Designing a minibinder against an S4 domain protein

Our target is an RNA-binding S4 domain-containing protein from Acetobacteraceae. Its sequence is: MNKPTSQQEGPDEAQLDQLPDQLPEQRLDVWFYNARLAKTRALTAKLAGSGKVRLNGRRLTKAHAKVRPGDVLTFPAPGNSREAKVLVWRVRACVERRGPAKLAQRLYAALPPNPS

The site is a patch of strands and loops. The target's Lys52, Arg54, Arg58 and Arg59 make one side positively charged, while Pro76, Val86 and Val88 offer nonpolar surface nearby.

We start from a 93-residue helical binder: EEEKIEKEIKEIAKGKSKKGLDLALNRINKLEDKIEKAKKEGKKEELEKLLKIAEIELSMLESYLREFLNKKNPQALYYFKQIRRDILKRGRQ

A model of the two together, with the target as the first chain:
């Protein structure tokens, strides 16, 4: 199979070095937008300030909370899907501006659940 | 009291829907806000009552999420375990 392929990895350090204008931290709502979690800043700000995002386990209640590489975010997926879906993402990098989808995918790693 | 809570959580979890997840999270957030307020105000009796309610609600919700969101949404269970741990630990500090 199939398929896909993959190599295991998430991006390695060399791929992160290809990201433009990396920042040591960034507002969560901006980071969500740059990671292309939603199409508009209004939507990512709504999620970030919703009280439904957990940063390293703690509830965030303000849209301008900061995130840094290594942080783990757990949150309900936005969008029009009727299914309940939760995402667990580790922040890999923060970048100044929103780029194409392939770049956005390098900003996070999707984590499997950790049952402990 | 526990029967009422169970009925409400069961309806929330019944559809396996994004709306149901949102309602569950809204309910939990309100309870968490009440717990934090009672703790800050030193209302020990109210805090103990709220923590008892939270233990019941979060345990029932986790159980129903296991039934409905099992393999297709294991992150939801992880999320609710994080919520339970955070609320109960911080409320008891």
């Amino acid at each position: 199979m199939n398929k896909p392929t993959s190599q295991q990895e998430g991006p390695d350090e060399a791929q992160l070095d290809q990201l433009p204008d990396q920042l040591p931290e960034q507002r969560l709502d901006v980071w969500f937008y740059n990671a292309r979690l939603a199409k508009t800043r209004a939507l990512t700000a709504k999620l970030a300030g919703s009280g439904k995002v957990r940063l390293n386990g703690r509830r965030l209640t303000k849209a301008h909370a900061k995130v840094r590489p290594g942080d783990v975010l757990t949150f309900p997926a936005p969008g029009n899907s009727r299914e309940a879906k939760v995402l667990v993402w580790r922040v890999r990098a923060c970048v100044e501006r929103r780029g194409p989808a392939k770049l956005a995918q390098r900003l996070y790693a999707a984590l499997p659940p950790n049952p402990s | 009291e526990e029967e009422k809570i169970e009925k409400e959580i069961k309806e929330i979890a019944k559809g396996k829907s994004k709306k149901g997840l949102d309602l569950a999270l809204n309910r939990i957030n309100k309870l968490e806000d009440k717990i934090e307020k009672a703790k800050k105000e030193g209302k020990k009796e109210e805090l103990e009552k709220l923590l008892k309610i939270a233990e019941i609600e979060l345990s029932m919700l986790e159980s129903y999420l296991r039934e409905f969101l099992n393999k297709k949404n294991p992150q939801a269970l992880y999320y609710f375990k994080q919520i339970r741990r955070d609320i109960l630990k911080r409320g008891r500090q």

It meets the site mainly through helix 2, helix 4 and the loop before helix 4. All structures and outcomes here are computed, and none has been checked by experiment. Each candidate makes changes to the binder and is compared with the baseline, the best design so far.

Candidate 1. Asn29Asp, in helix 2, is predicted to be very harmful. The asparagine hydrogen-bonds to the backbone of the target's Gly51 and rests against Arg59; with aspartate, the binder has no reliable placement. An acid looks attractive beside arginine, but it cannot donate a hydrogen bond, which may be what this position requires.

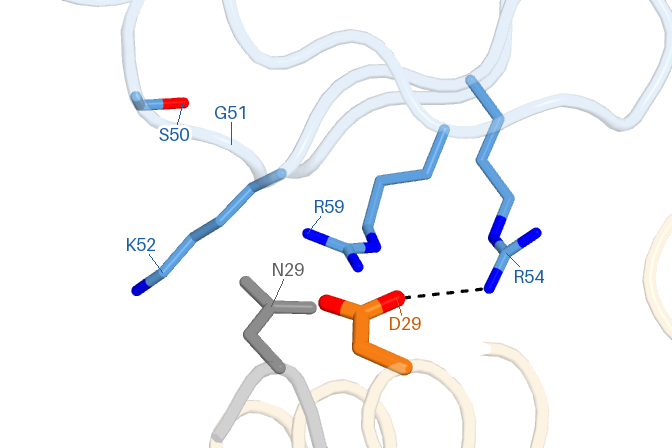
Asn29Asp near the target's Gly51 and Arg59, with the old side chain gray, the new one orange and target residues blue. Dashes in these pictures mark polar contacts in a single prediction; the text goes by what most predictions agree on, which may be fewer bonds.

Candidate 2. Gln75Gly, in helix 4, is predicted to be helpful. Glutamine lies against the target's Val86, Val88 and Pro113 and bonds to the Leu111 backbone; glycine only grazes the first three. Meanwhile, the binder's Leu21 gains contact with the target's Pro76. Perhaps removing bulk lets the binder settle better. Gly75 enters the baseline.

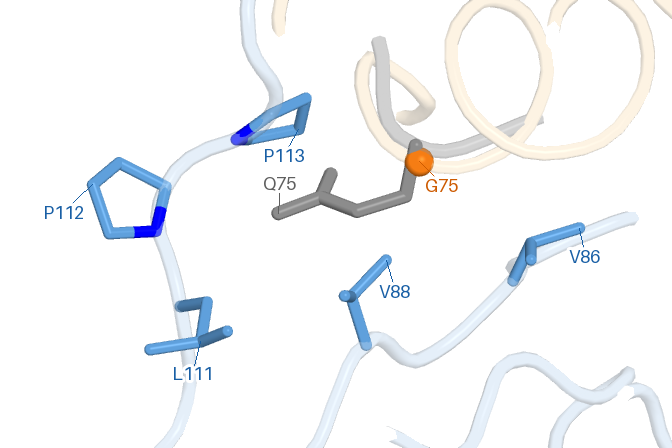
Gln75Gly with the target's Val86, Val88, Leu111 and Pro113.

Candidate 3. For Asn29Trp, the prediction is very harmful. The indole lies against the target's Lys52 and Pro76 instead of Gly51 and Arg59, and the binder's Lys18 loses its bonds to the target's Ala77 and Arg82. Like aspartate, tryptophan seems unable to stand in for the small neutral amide.

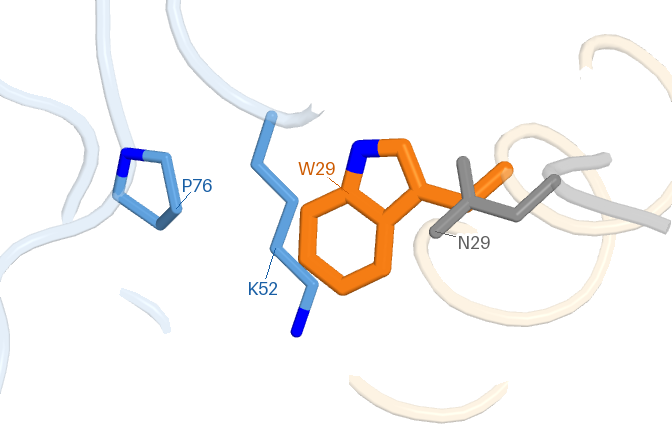
Asn29Trp by the target's Lys52 and Pro76, with the old binder laid onto the new pose.

Candidate 4. Lys18Tyr, in helix 2, is predicted to be harmful. Lysine bonds to the backbone of the target's Ala77, and its own main chain bonds to that of Arg82. Tyrosine merely brushes this loop, which suggests that a slender, flexible donor fits here better than a ring.

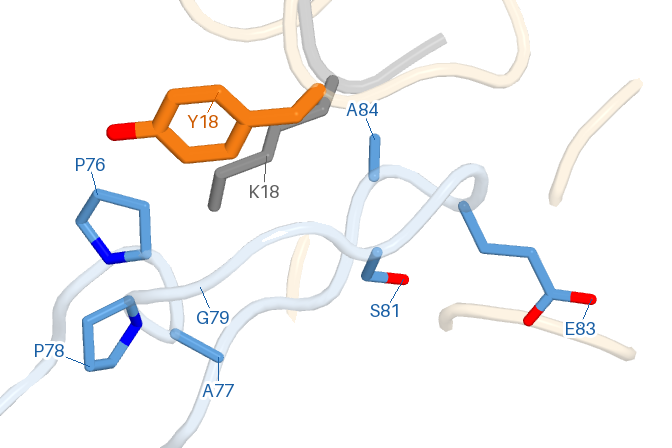
Lys18Tyr beside target residues including Ala77, Ser81 and Ala84.

Candidate 5. We turn to Asp86Phe in helix 4, which is predicted to be harmful. A salt bridge to the target's Arg54 gives way to contact with Gly57 and Arg58. On this basic surface, the charge pair is probably worth more than the ring's packing.

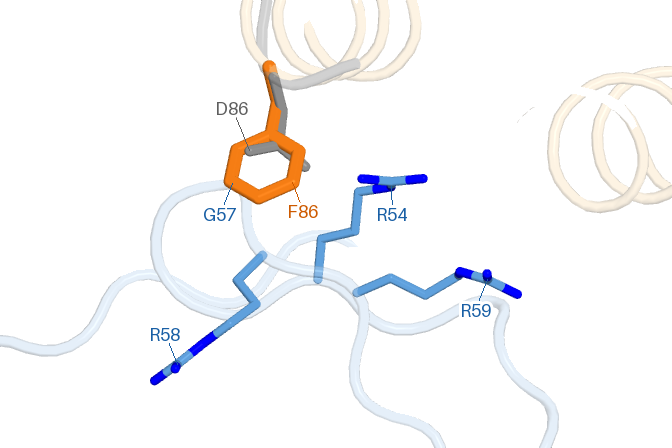
Asp86Phe among the target's Arg54, Gly57, Arg58 and Arg59.

Candidate 6. Ile5Leu, in helix 1, is predicted to be harmless, with about the same result as the baseline. Neither of these similar hydrophobic side chains keeps contact with the target. We retain isoleucine.

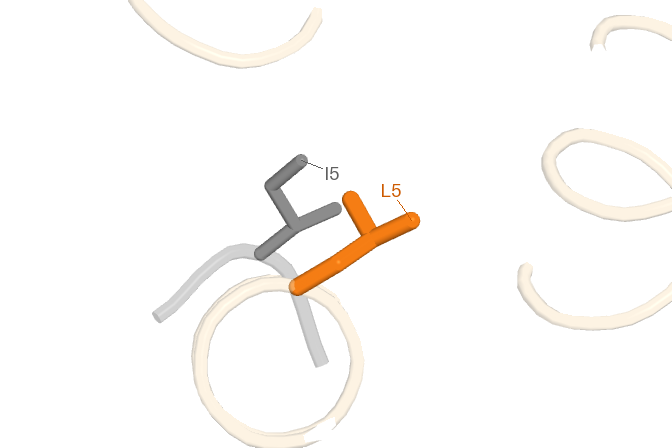
Ile5Leu, with no target residue close enough to draw.

Candidate 7. Together, Lys18Leu/Leu21Val/Leu25Tyr in helix 2 are predicted to be very harmful. Leu18 touches the target's Ala84 but lacks lysine's hydrogen bonds, and Val21 falls short of Pro76 and Ala84. Tyr25 bonds to the target's Lys52 backbone and reaches Arg54, Thr74 and Val86. The binder shifts, and its Asn73 loses its backbone partners. No single change can be blamed, but the new contacts apparently fail to replace the old.

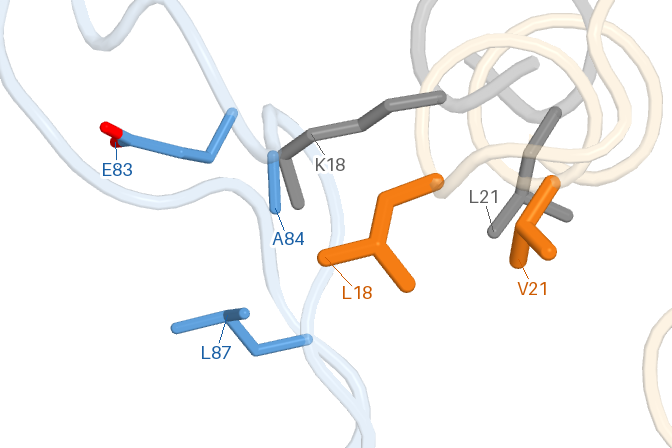
Lys18Leu and Leu21Val near the target's Glu83, Ala84 and Leu87, with the old binder laid onto the new pose.

Candidate 8. Ser17Ala/Asp33Glu/Ile83Val is predicted to be harmful, although each change is conservative. Glu33 keeps the salt bridge to the target's Arg59, Val83 still meets Arg54, and loop position 17 remains a glancing contact. However, the binder's Lys18 loses its bonds to the target's Ala77 and Arg82. That could explain the result, though we cannot say which change causes it.

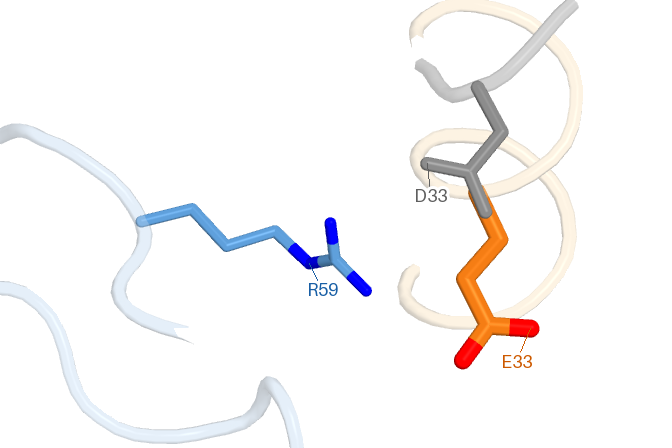
Asp33Glu next to the target's Arg59.

Candidate 9. Tyr79Phe, in helix 4, is predicted to be harmful. The ring stays against the target's Arg54, Thr74 and Val86, but contact with Pro76 and the hydrogen bond to the Lys52 backbone disappear. Since the side chains differ only by a hydroxyl, that group likely secures the ring in place.

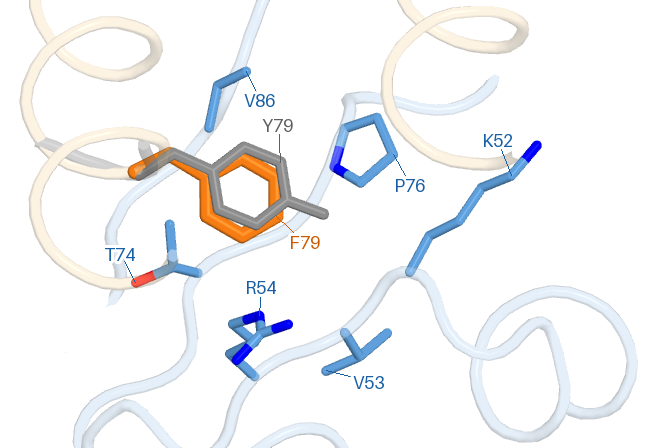
Tyr79Phe amid the target's Lys52, Arg54, Thr74, Pro76 and Val86.

Candidate 10. With Leu25Phe, the prediction is very harmful. Leucine sits against the target's Lys52, whereas phenylalanine leaves the binder's position uncertain. Taken with the shift in the candidate carrying Tyr25, this suggests too little room for an aromatic ring.

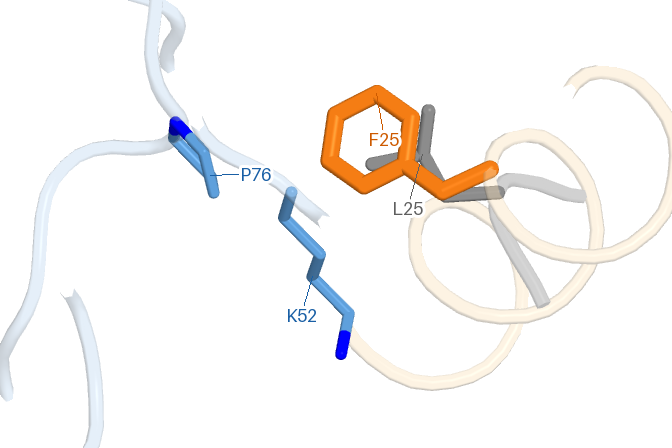
Leu25Phe beside the target's Lys52 and Pro76.

Candidate 11. Asn73Asp, in the loop before helix 4, is predicted to be harmful. Asparagine bonds to the backbone of the target's Ala84 and Val86; aspartate bonds to that of Lys85 and Val86. An amide both donates and accepts hydrogen bonds, so it may match this stretch better than a carboxylate, which only accepts.

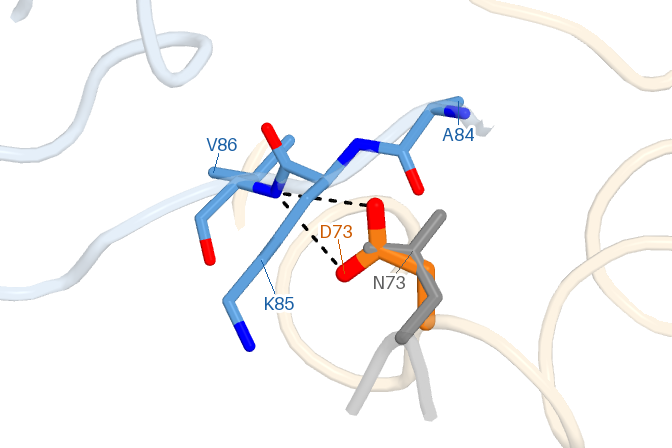
Asn73Asp along the target's Ala84, Lys85 and Val86.

Candidate 12. Asp33Gln, in helix 2, is predicted to be very harmful. The salt bridge to the target's Arg59 dwindles to a faint touch. Glutamate keeps that bridge in the earlier combination, so the missing charge is a likelier cause than the added length.

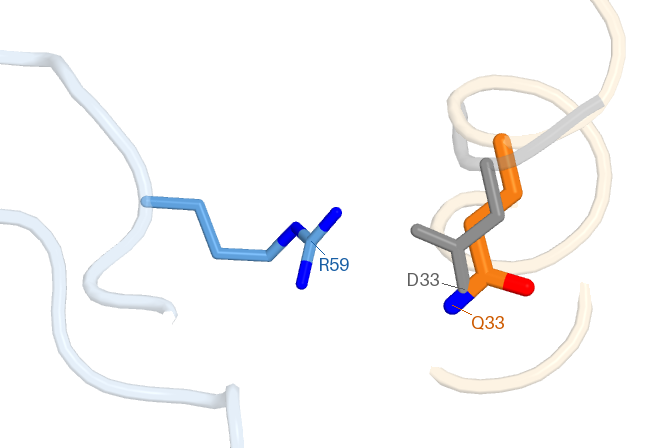
Asp33Gln facing the target's Arg59.

Candidate 13. The combination Tyr64Phe/Leu65Met/Gln82Glu is predicted to be helpful. Positions 64 and 65, in helix 3, have no lasting target contact before or after. In helix 4, Glu82 keeps glutamine's contact with the target's Gly57 and hydrogen bond to Thr74, while the binder's Tyr78 gains contact with the target's Pro115. Extra negative charge may suit the site, but the credit cannot be divided. All three changes join the baseline.

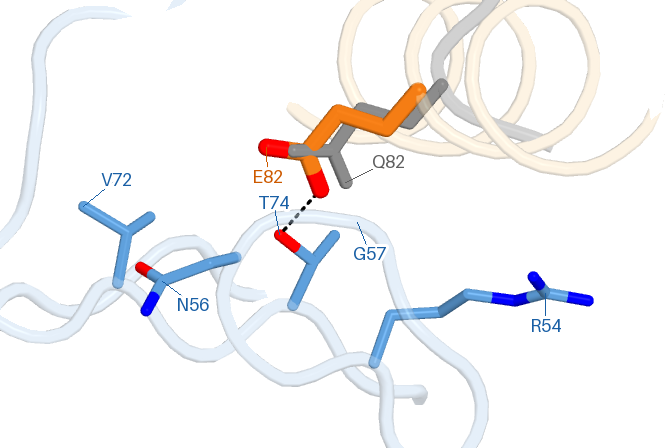
Gln82Glu near the target's Arg54, Gly57 and Thr74.

Candidate 14. Lys18Phe/Glu32Thr/Asp33Trp is predicted to be very harmful, and no dependable complex emerges. These helix 2 changes remove lysine's donor group and the acids that pair with the target's Arg54 and Arg59. Losing polar anchors at both ends of the contact is a plausible cause.

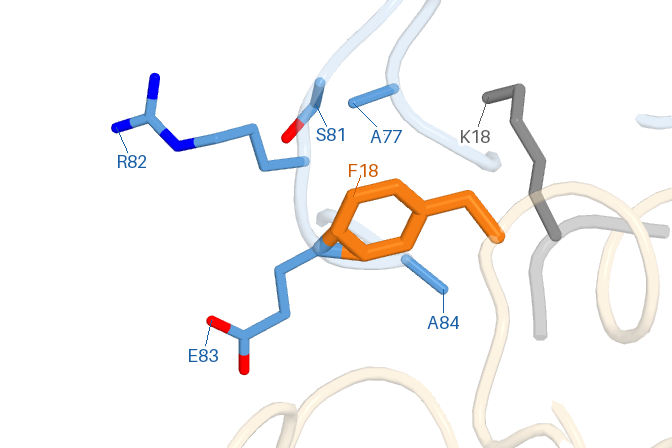
Lys18Phe by target residues including Ala77, Arg82 and Ala84.

Candidate 15. For Lys16Met/Leu21Gly/Tyr78Phe, the prediction is very harmful, with the binding arrangement unresolved. In the baseline, the binder's Lys16 skims the target's Arg82 to Ala84, Leu21 covers Pro76 and Ala84, and Tyr78 meets Thr74, Val88 and Pro115. Gly21 removes a hydrophobic side chain and may loosen helix 2, but it is not tested alone.

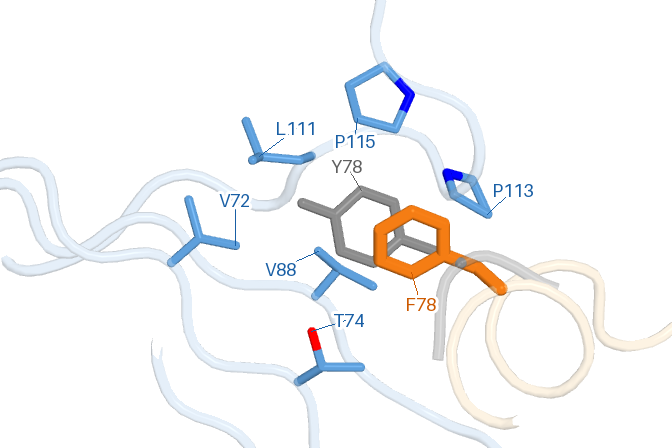
Tyr78Phe with target residues including Thr74, Val88 and Pro115.

Candidate 16. Asn73Tyr/Pro74Met/Ile83Glu is predicted to be very harmful, leaving no trustworthy pose. It replaces the amide bonded to the target's Ala84 and Val86, the proline against Pro113 and the isoleucine against Arg54. An added acid near arginine does not rescue the set, and the individual effects remain unknown.

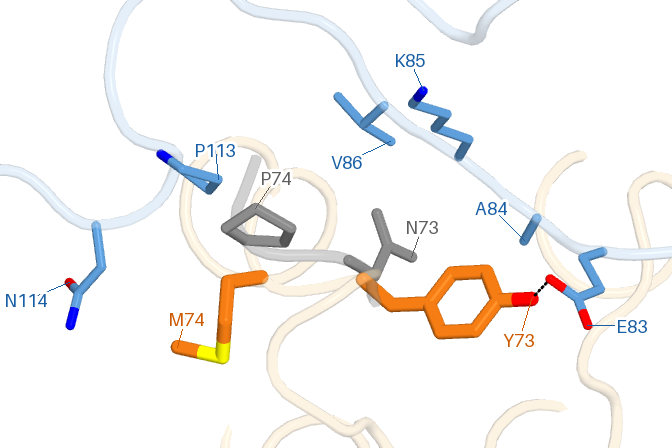
Asn73Tyr and Pro74Met near the target's Ala84, Val86 and Pro113.

Candidate 17. Ile5Leu, now on the updated baseline, is predicted to be helpful. Position 5 still stays clear of the target. The binder's Lys18 and Arg90 gain contact with the target's Glu83 and Arg58 respectively, while Tyr78 loses Pro115. These contacts do not clearly explain why a previously neutral change now helps. We keep Leu5.

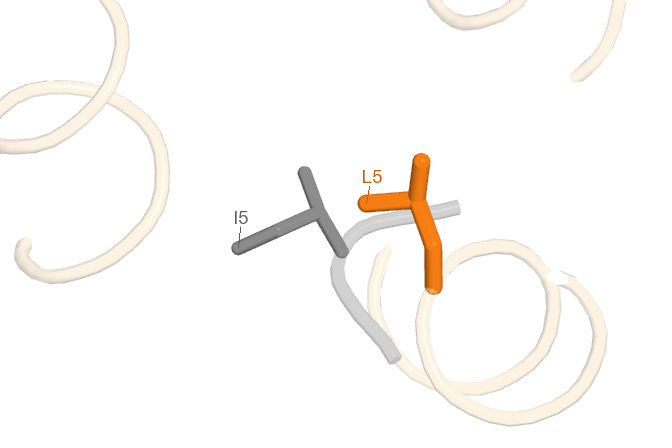
Ile5Leu, with no target residue within drawing range.

This last candidate is the best overall, carrying Ile5Leu/Tyr64Phe/Leu65Met/Gln75Gly/Gln82Glu. Its modelled interface is confident and predicted to be far better than the starting one. Its sequence is: EEEKLEKEIKEIAKGKSKKGLDLALNRINKLEDKIEKAKKEGKKEELEKLLKIAEIELSMLESFMREFLNKKNPGALYYFKEIRRDILKRGRQ

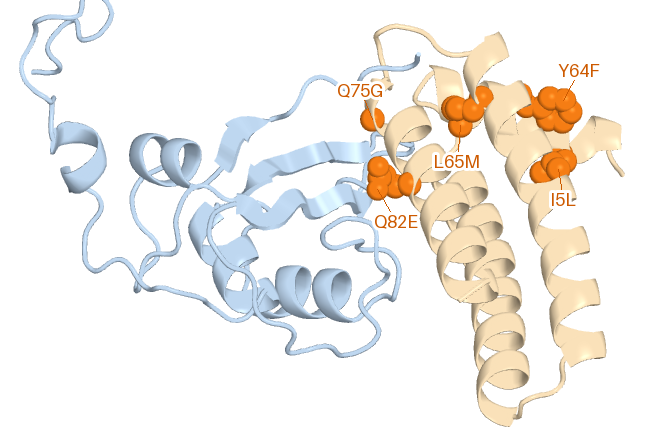
The final complex, with the target pale blue, the binder pale orange and side chains that differ from the start as orange spheres.

So what does this target want? The predictions favor acids facing its arginines: the binder's Asp33 at Arg59 and Asp86 at Arg54. The binder's Glu32 and Asp22 also form salt bridges, though neither is changed alone. Opposite the target's backbone, the predictions favor precisely placed hydrogen-bonding groups: lysine at binder position 18, asparagine at 29 and 73, and tyrosine with its hydroxyl at 79.

For packing, the favored design keeps leucines at 21 and 25, against the target's Pro76, Ala84 and Lys52, and does better with glycine than glutamine at 75. Glu82 has support only as part of a combination. The predictions argue against aromatic rings at binder positions 18, 25, 29 and 86, against neutralizing Asp33, and against turning Asn29 or Asn73 into acids simply because the target is basic.